The target is an FAD dependent oxidoreductase domain-containing protein from a Euryarchaeota archaeon.

Target sequence: MISIIGAGLKGLSCGLTLQNYGYSVKIIEERQEIGNPIRSPGWLTAPLDEDVMKLSKSFETSIGFSVRREWLERAFATKFTSNNGQIILKTRYQNDSPEVIDCTGYKSHYPGWPMSSKQNDEYCTWYGGLSLIDDLPHDFKINSINATSFCIERYDGLAECWANHPMKEPKKGWIEVMQGEHHKNIKMISATNSIEKGKRMATEYIQNK

Starting minibinder: GEVSFSLPDRKKRFSKEQRKKLLKKVADLASIFSKNGASLYLDADDDYLEIRVYLPPGAKITKEEAERILRKFDESI

Predicted starting complex, target first:
Amino acid sequence: MISIIGAGLKGLSCGLTLQNYGYSVKIIEERQEIGNPIRSPGWLTAPLDEDVMKLSKSFETSIGFSVRREWLERAFATKFTSNNGQIILKTRYQNDSPEVIDCTGYKSHYPGWPMSSKQNDEYCTWYGGLSLIDDLPHDFKINSINATSFCIERYDGLAECWANHPMKEPKKGWIEVMQGEHHKNIKMISATNSIEKGKRMATEYIQNK
Amino acid sequence: GEVSFSLPDRKKRFSKEQRKKLLKKVADLASIFSKNGASLYLDADDDYLEIRVYLPPGAKITKEEAERILRKFDESI
Repeated sequence: MISIIGAGLKGLSCGLTLQNYGYSVKIIEERQEIGNPIRSPGWLTAPLDEDVMKLSKSFETSIGFSVRREWLERAFATKFTSNNGQIILKTRYQNDSPEVIDCTGYKSHYPGWPMSSKQNDEYCTWYGGLSLIDDLPHDFKINSINATSFCIERYDGLAECWANHPMKEPKKGWIEVMQGEHHKNIKMISATNSIEKGKRMATEYIQNK
Repeated sequence: GEVSFSLPDRKKRFSKEQRKKLLKKVADLASIFSKNGASLYLDADDDYLEIRVYLPPGAKITKEEAERILRKFDESI
């Protein structure tokens, strides 16, 4: 039995990968729900398995796939539990197993909360916001991306915007704001990157066993 | 402090027009909380709406005031 600490997308991806190699896996999460406490970008740079894409209501845009990050996390959790995986919520890991993988990463914060410890110089602050599409700031165009920012249409019809600098407000203000430490490279803030990290952690664990 | 609001469980879906109207009202609600140093979490689908309000250190309203604002919003929809 392998224990994974953290039920974010990285941990869920790690758990699924281990199950595909035939391991029995449980995920331990101290919070009362899976996923990150603050939303991360709902953007995929590559398609996933069709069942995951359907469960998460992911859809294609000109800059990749739009997905609600929390719905993607639930889709991964559904697959993990359907493979007889266990997710144990409201539980703090107590160092009671020699076979453990730490998949925690508390780098996103609510606006106004203290940030966690600073990462290395490859990371910077990213600013996220939700807006009505009709209310987008002038410099944002729906379903567009450059080196420092992107804006993607969500399933609910809102625009999700992210930038590595403070963003100009929409006319009515942001519906929801997010802020966190992410890699400077815009491609590495995607949900695809979190999934790939989880896969690598699993394969590295197996290789070093 | 966190307060939250969700619509009652429903057996019907929101039309595209109903969703658009609802989200415009949510944007007005978000403006009220933002002016008071609070932040919104929104989860909306075809048949539900969940709003959580996070009151960080320095917020200009109490939990009780936030709950009152959410009840007024609920009455408006």

Every structure and outcome here is a computed prediction, and none is a measurement.

## Mutant 1

K24→R/L40→M/D45→K is predicted to impair binding severely, and the binder cannot be placed with confidence. In the starting design, our working design, K24 and L40 only graze the target, while D45 forms a salt bridge with target K57 and rests against target W71. Putting lysine opposite lysine could turn attraction into repulsion, though three simultaneous mutations leave the cause open.

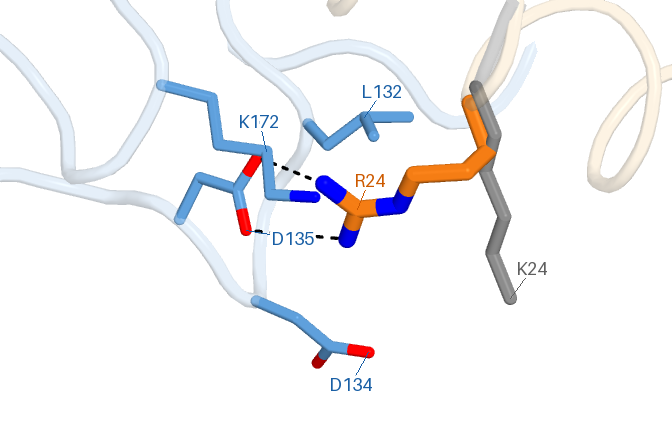
K24→R near target L132, D134, D135 and K172, with the old side chain gray, the new one orange and target residues blue. These views use one predicted model apiece and draw its polar contacts as dashes; the text counts only contacts that most of the models share.

## Mutant 2

With L42→Y/D43→Q/A44→V, predicted affinity falls steeply. These neighbors lie on the binder's second strand, where L42 hydrogen-bonds through the backbone to target R39 and E176, and A44 to target R68. Between them, D43 forms salt bridges with target R68 and R74, which neutral glutamine cannot do. No reliable complex emerges to show what the replacements touch.

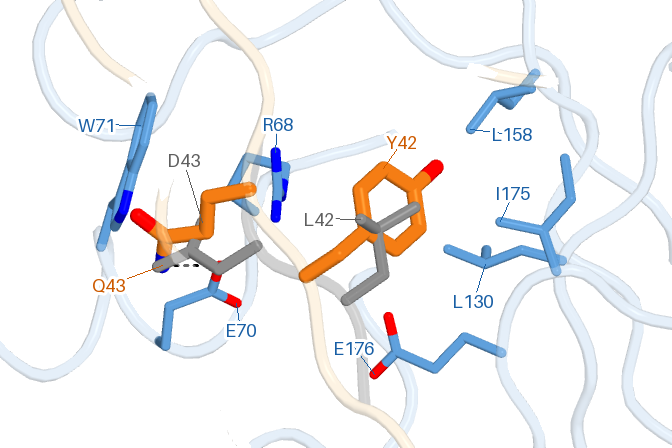
L42→Y and D43→Q with target R68, E70, W71, L130, L158, I175 and E176.

## Mutant 3

L23→V/Y41→S/D43→E brings a large drop in predicted affinity. V23, on the first helix, still meets target L158, and position 41 trades contact with target R39 for a hydrogen bond to target E176. E43 keeps the negative charge, yet engages target W71 instead of the two arginines, and binder A44 loses its backbone bond. Glutamate is one carbon longer than aspartate, so reach may matter alongside charge.

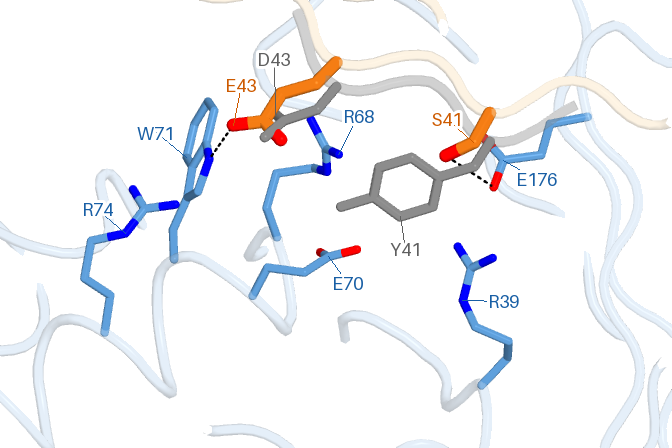
D43→E and Y41→S among target R39, R68, E70, W71, R74 and E176.

## Mutant 4

Predicted affinity falls for D43→Q/D45→L/P57→W. Q43 hydrogen-bonds to target E70, an acid that sat uncomfortably near D43, and L45 lies against target K57 and W71. But the salt bridges of both aspartates disappear, as does binder A44's backbone bond. In the binder's loop, tryptophan loses the contact proline had with target W113. The new contacts apparently do not repay these losses.

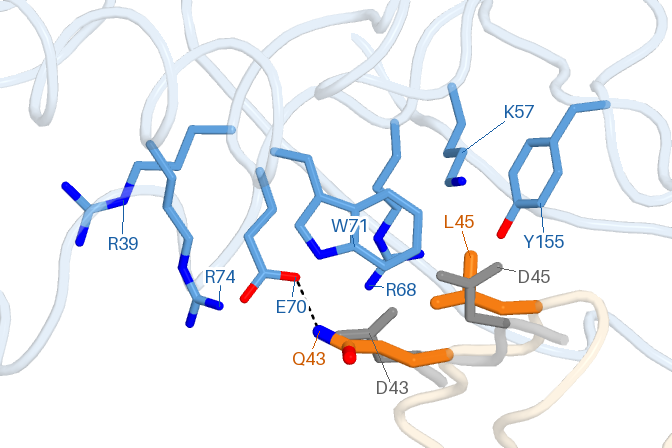
D43→Q and D45→L with target R39, K57, R68, E70, W71, R74 and Y155.

## Mutant 5

A27→R/S39→T/L42→A/Y54→M is predicted to impair binding. On the helix, R27 retains alanine's contacts with target L132 and I175 and gains a salt bridge to target D135, but brings positive charge near target K172. T39 merely brushes the target. A42 loses the backbone bond to target R39, and M54, on the third strand, lacks the hydroxyl for tyrosine's hydrogen bond to target Y110. Any of these costs could offset the new bridge.

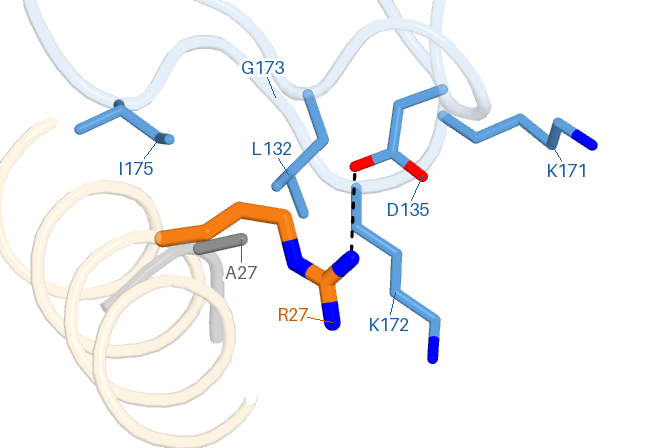
A27→R beside target L132, D135, K171, K172, G173 and I175.

## Mutant 6

For K24→W/L40→K/D45→E/P57→W, predicted affinity falls sharply. W24 leans on target L132 and K172, K40 makes only glancing contacts, and W57 again finds no lasting partner. E45 hydrogen-bonds to target Y155 but gives up the bridge to target K57. Unchanged binder residues suffer too: A27 leaves target L132, L42 loses its bond to target E176, and D43 its bridge to target R74. Such scattered losses suggest a shifted fit.

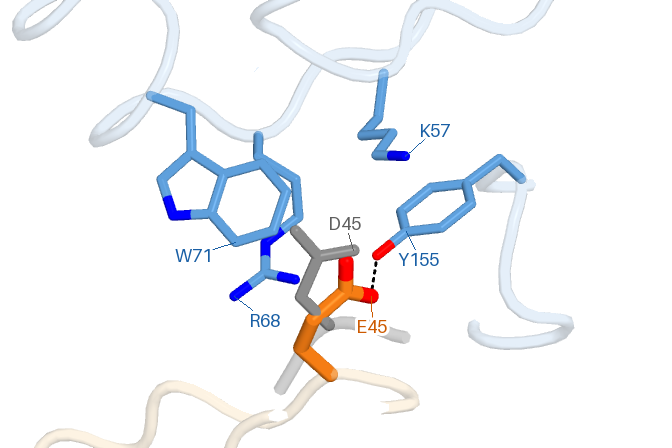
D45→E with target K57, R68, W71 and Y155.

## Mutant 7

L23→Y/K24→Y/D28→W/L40→A is predicted to impair binding greatly, and gives no dependable structure. Three aromatic side chains arrive on the first helix, replacing L23, which sits against target L158, the lightly engaged K24, and D28, which pairs with target K172. Crowding and the lost charge pair are plausible causes, but neither can be separated from shrinking strand residue 40.

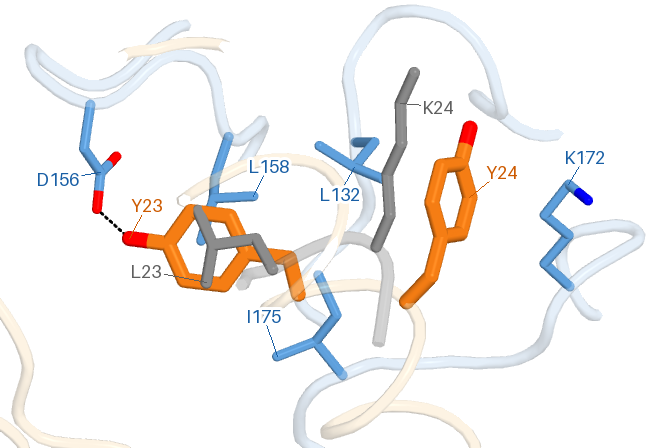
L23→Y and K24→Y near target L132, D156, L158, K172 and I175.

## Mutant 8

A steep fall in predicted affinity follows L23→I/D43→M/D46→N/P56→S. The binder's position becomes uncertain, so we have only the old contacts. Methionine offers no charge to target R68 and R74, and D46→N removes another acid, one loosely touching target K57 and Y155. The side chains that met target L158 and W113, binder L23 and P56, also change.

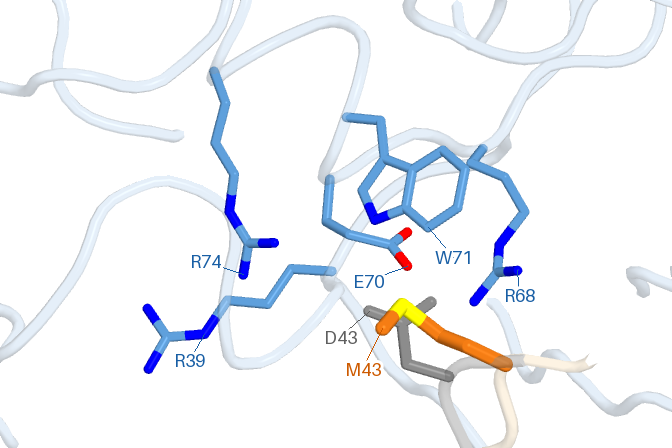
D43→M among target R39, R68, E70, W71 and R74.

## Mutant 9

K20→G/R52→Y/Y54→I lowers predicted affinity. Tyrosine at 52 cannot replace arginine's salt bridge with target E33. I54 nestles against target Y110 and W113 without the former hydrogen bond, and binder D43 loses its bridge to target R74. G20 gives up a faint contact with target D134, and glycine may also loosen the helix.

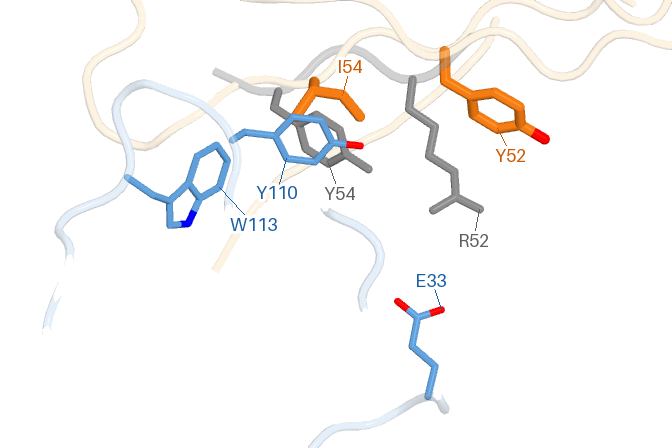
Y54→I and R52→Y with target E33, Y110 and W113.

## Mutant 10

S39→M/D45→I/R52→N is predicted to weaken binding considerably, leaving no trustworthy placement. Binder S39 had no regular partner to lose. The other two mutations remove the charges that paired D45 with target K57 and R52 with target E33, so the loss of salt bridges on two strands is a reasonable suspect.

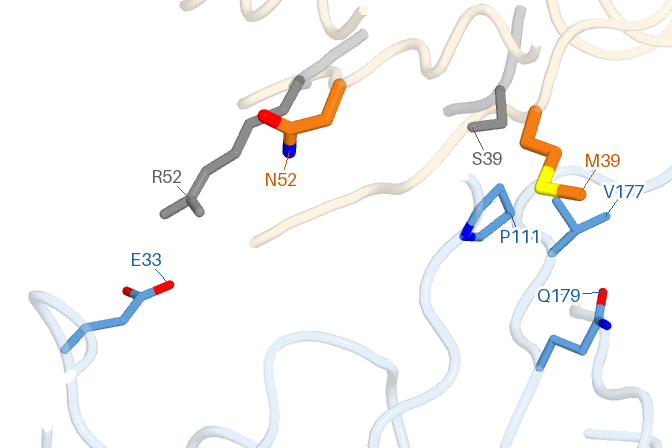
S39→M and R52→N near target E33, P111, V177 and Q179.

## Mutant 11

Predicted affinity falls a long way with L42→D/Y54→K/P57→N, and the complex is again unresolved. Aspartate at 42 would put a charge near hydrophobic target L158 and I175 and acidic target E176, probably an unwelcome setting. The other mutations replace the binder's rings that lay against target Y110 and W113.

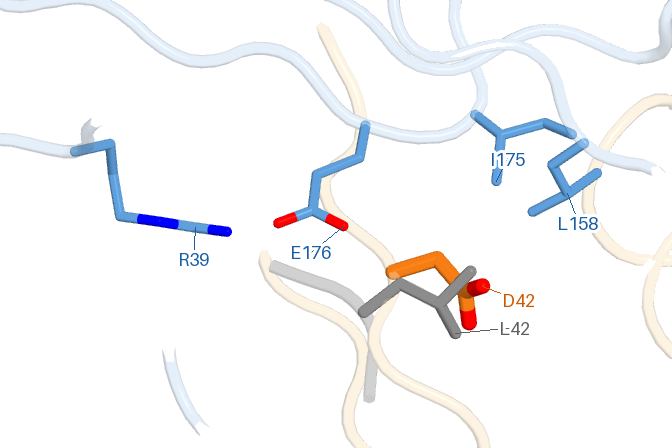
L42→D with target R39, L158, I175 and E176.

## Mutant 12

S31→E/L40→Q/D43→E/P56→D is predicted to impair binding. There are gains: E31 settles against target K172, Q40 hydrogen-bonds to the backbone of target I175, and binder A44 forms a backbone bond with target Y155. However, E43 again fails to reproduce aspartate's salt bridges, D56 loses touch with target W113, and binder R52 parts from target E33. The lost pairings may outweigh the added bonds.

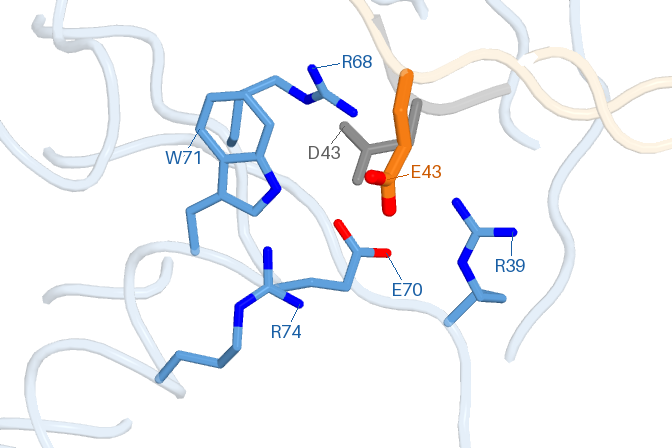
D43→E among target R39, R68, E70, W71 and R74.

## Mutant 13

With V26→T/A30→D/D45→T/Y54→F comes a large fall in predicted affinity and no credible binding mode. Helix residues V26 and A30 face target I175, and polar or charged replacements would probably suit that greasy side chain poorly. The mutant also removes the acid that pairs with target K57 and the hydroxyl available to target Y110.

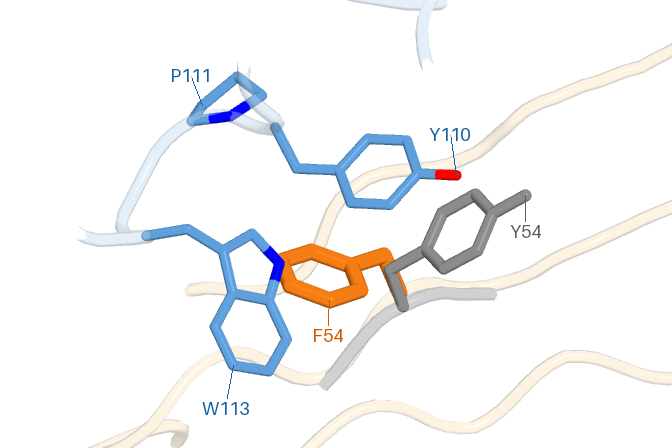
Y54→F, with the mutant laid onto the earlier design's pose, beside target Y110, P111 and W113.

## Mutant 14

A27→V/S31→N/S34→Q is predicted to improve binding. All three lie along the first helix. V27 keeps alanine's contacts with target L132 and I175 and also reaches target K172. Where S31 only skimmed that lysine, N31 hydrogen-bonds to its backbone, and Q34 bonds to the backbone of target W174, which serine did not reach. Binder D43 adds a hydrogen bond to target W71.

Amides can both donate and accept hydrogen bonds, which suits the exposed backbone of a loop. They and the fuller hydrophobic contact plausibly share the credit. This becomes the working design.

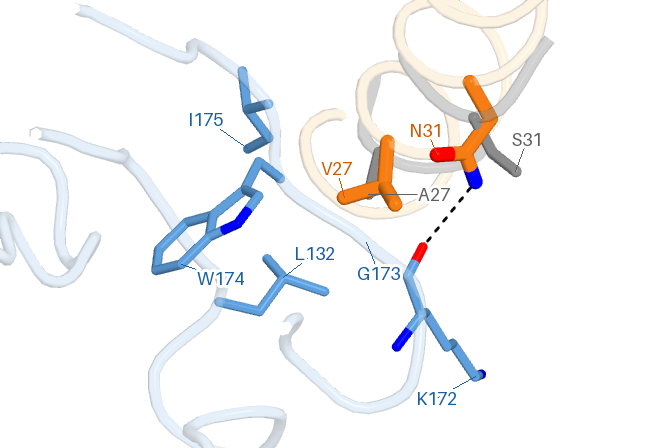
A27→V and S31→N against target L132, K172, G173, W174 and I175.

## Mutant 15

Added to the new working design, A30→H/L42→G/A44→G/R52→L makes predicted affinity plunge, with no convincing complex. Histidine may be too large where A30 meets target I175. Glycine at 42 removes another contact with that isoleucine, and two glycines could slacken the strand whose backbone bonds to the target. Leucine at 52 cannot form the bridge to target E33.

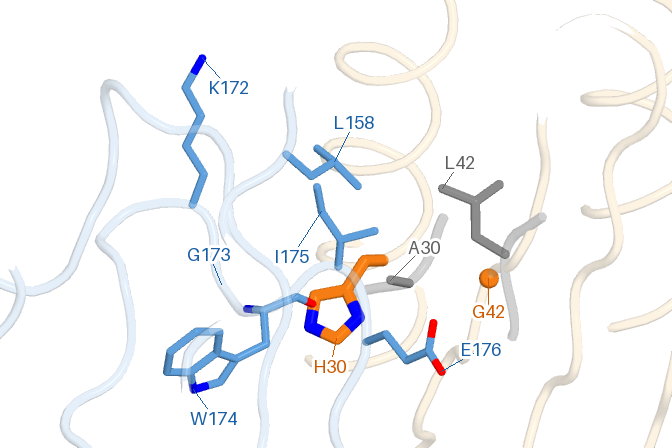
L42→G and A30→H with target L158, K172, G173, W174, I175 and E176.

## Mutant 16

Predicted affinity rises with R19→Y/K24→E/A44→V/I77→V. Y19 rests against target D156, as arginine did, and adds a hydrogen bond to its backbone. Reversing the charge at 24 turns a passing touch with target L132 into a salt bridge with target K172. V44 trades alanine's backbone bond to target R68 for contact with target D156, while position 77 stays off the interface.

Binder V26 and V27 fit more closely against target I175 and G173, and binder Y41 hydrogen-bonds to target E70, although binder L42 loses its bond to target R39. A44→V was also in mutant 2, so its presence alone does not decide the outcome. All four mutations are carried forward.

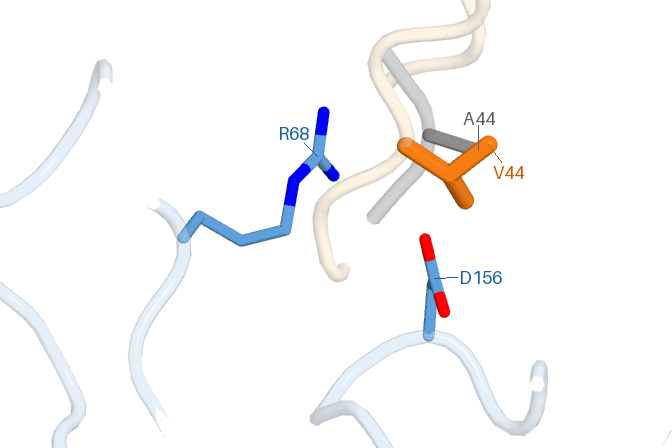
A44→V between target R68 and D156.

## The final design

The best design overall is mutant 16, which includes the mutations of mutant 14. Its modelled interface is confident, and its predicted affinity is far above that of the start.

Final sequence: GEVSFSLPDRKKRFSKEQYKKLLEKVVDLANIFQKNGASLYLDVDDDYLEIRVYLPPGAKITKEEAERILRKFDESV

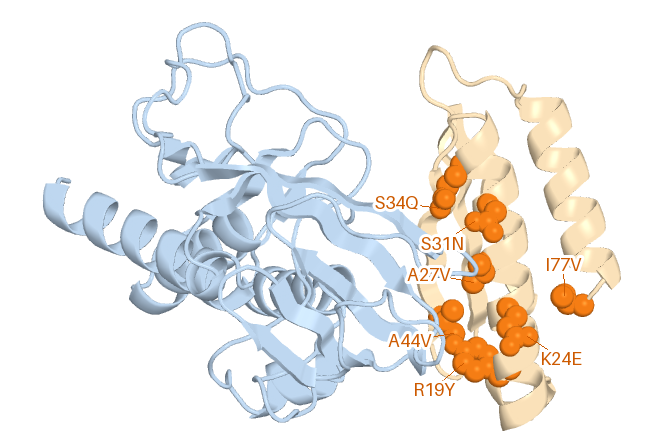
The whole final complex, with the target pale blue, the binder pale orange and side chains that differ from the start as orange spheres.

What does this target want? No mutation was tried alone, so the preferences are inferences. On the binder's helix, the predictions favor compact hydrophobic residues, L23, V26, V27 and A30, against target L158, L132 and I175. Around them belong polar partners: Y19 for the backbone of target D156, K20 for target D134, E24 for target K172, and the amides N31 and Q34 for the backbone of target K172 and W174.

On the binder's strands, they favor Y41 beside target E70, leucine at 42 against target I175, and a small hydrophobic residue at 44. D43 pairs with target R68 and R74, D45 and the adjoining loop's D46 with target K57, and R52 with target E33. Every mutant that replaced L42, D43, D45 or R52 has lower predicted affinity, even when glutamate stood in for aspartate.

The predictions argue against giving up those charge pairs, placing charges against target I175, crowding the helix's hydrophobic positions or putting glycines in the contacting strand. They favor keeping the strand's anchors while extending the helix's hold on the target loop from K172 to W174.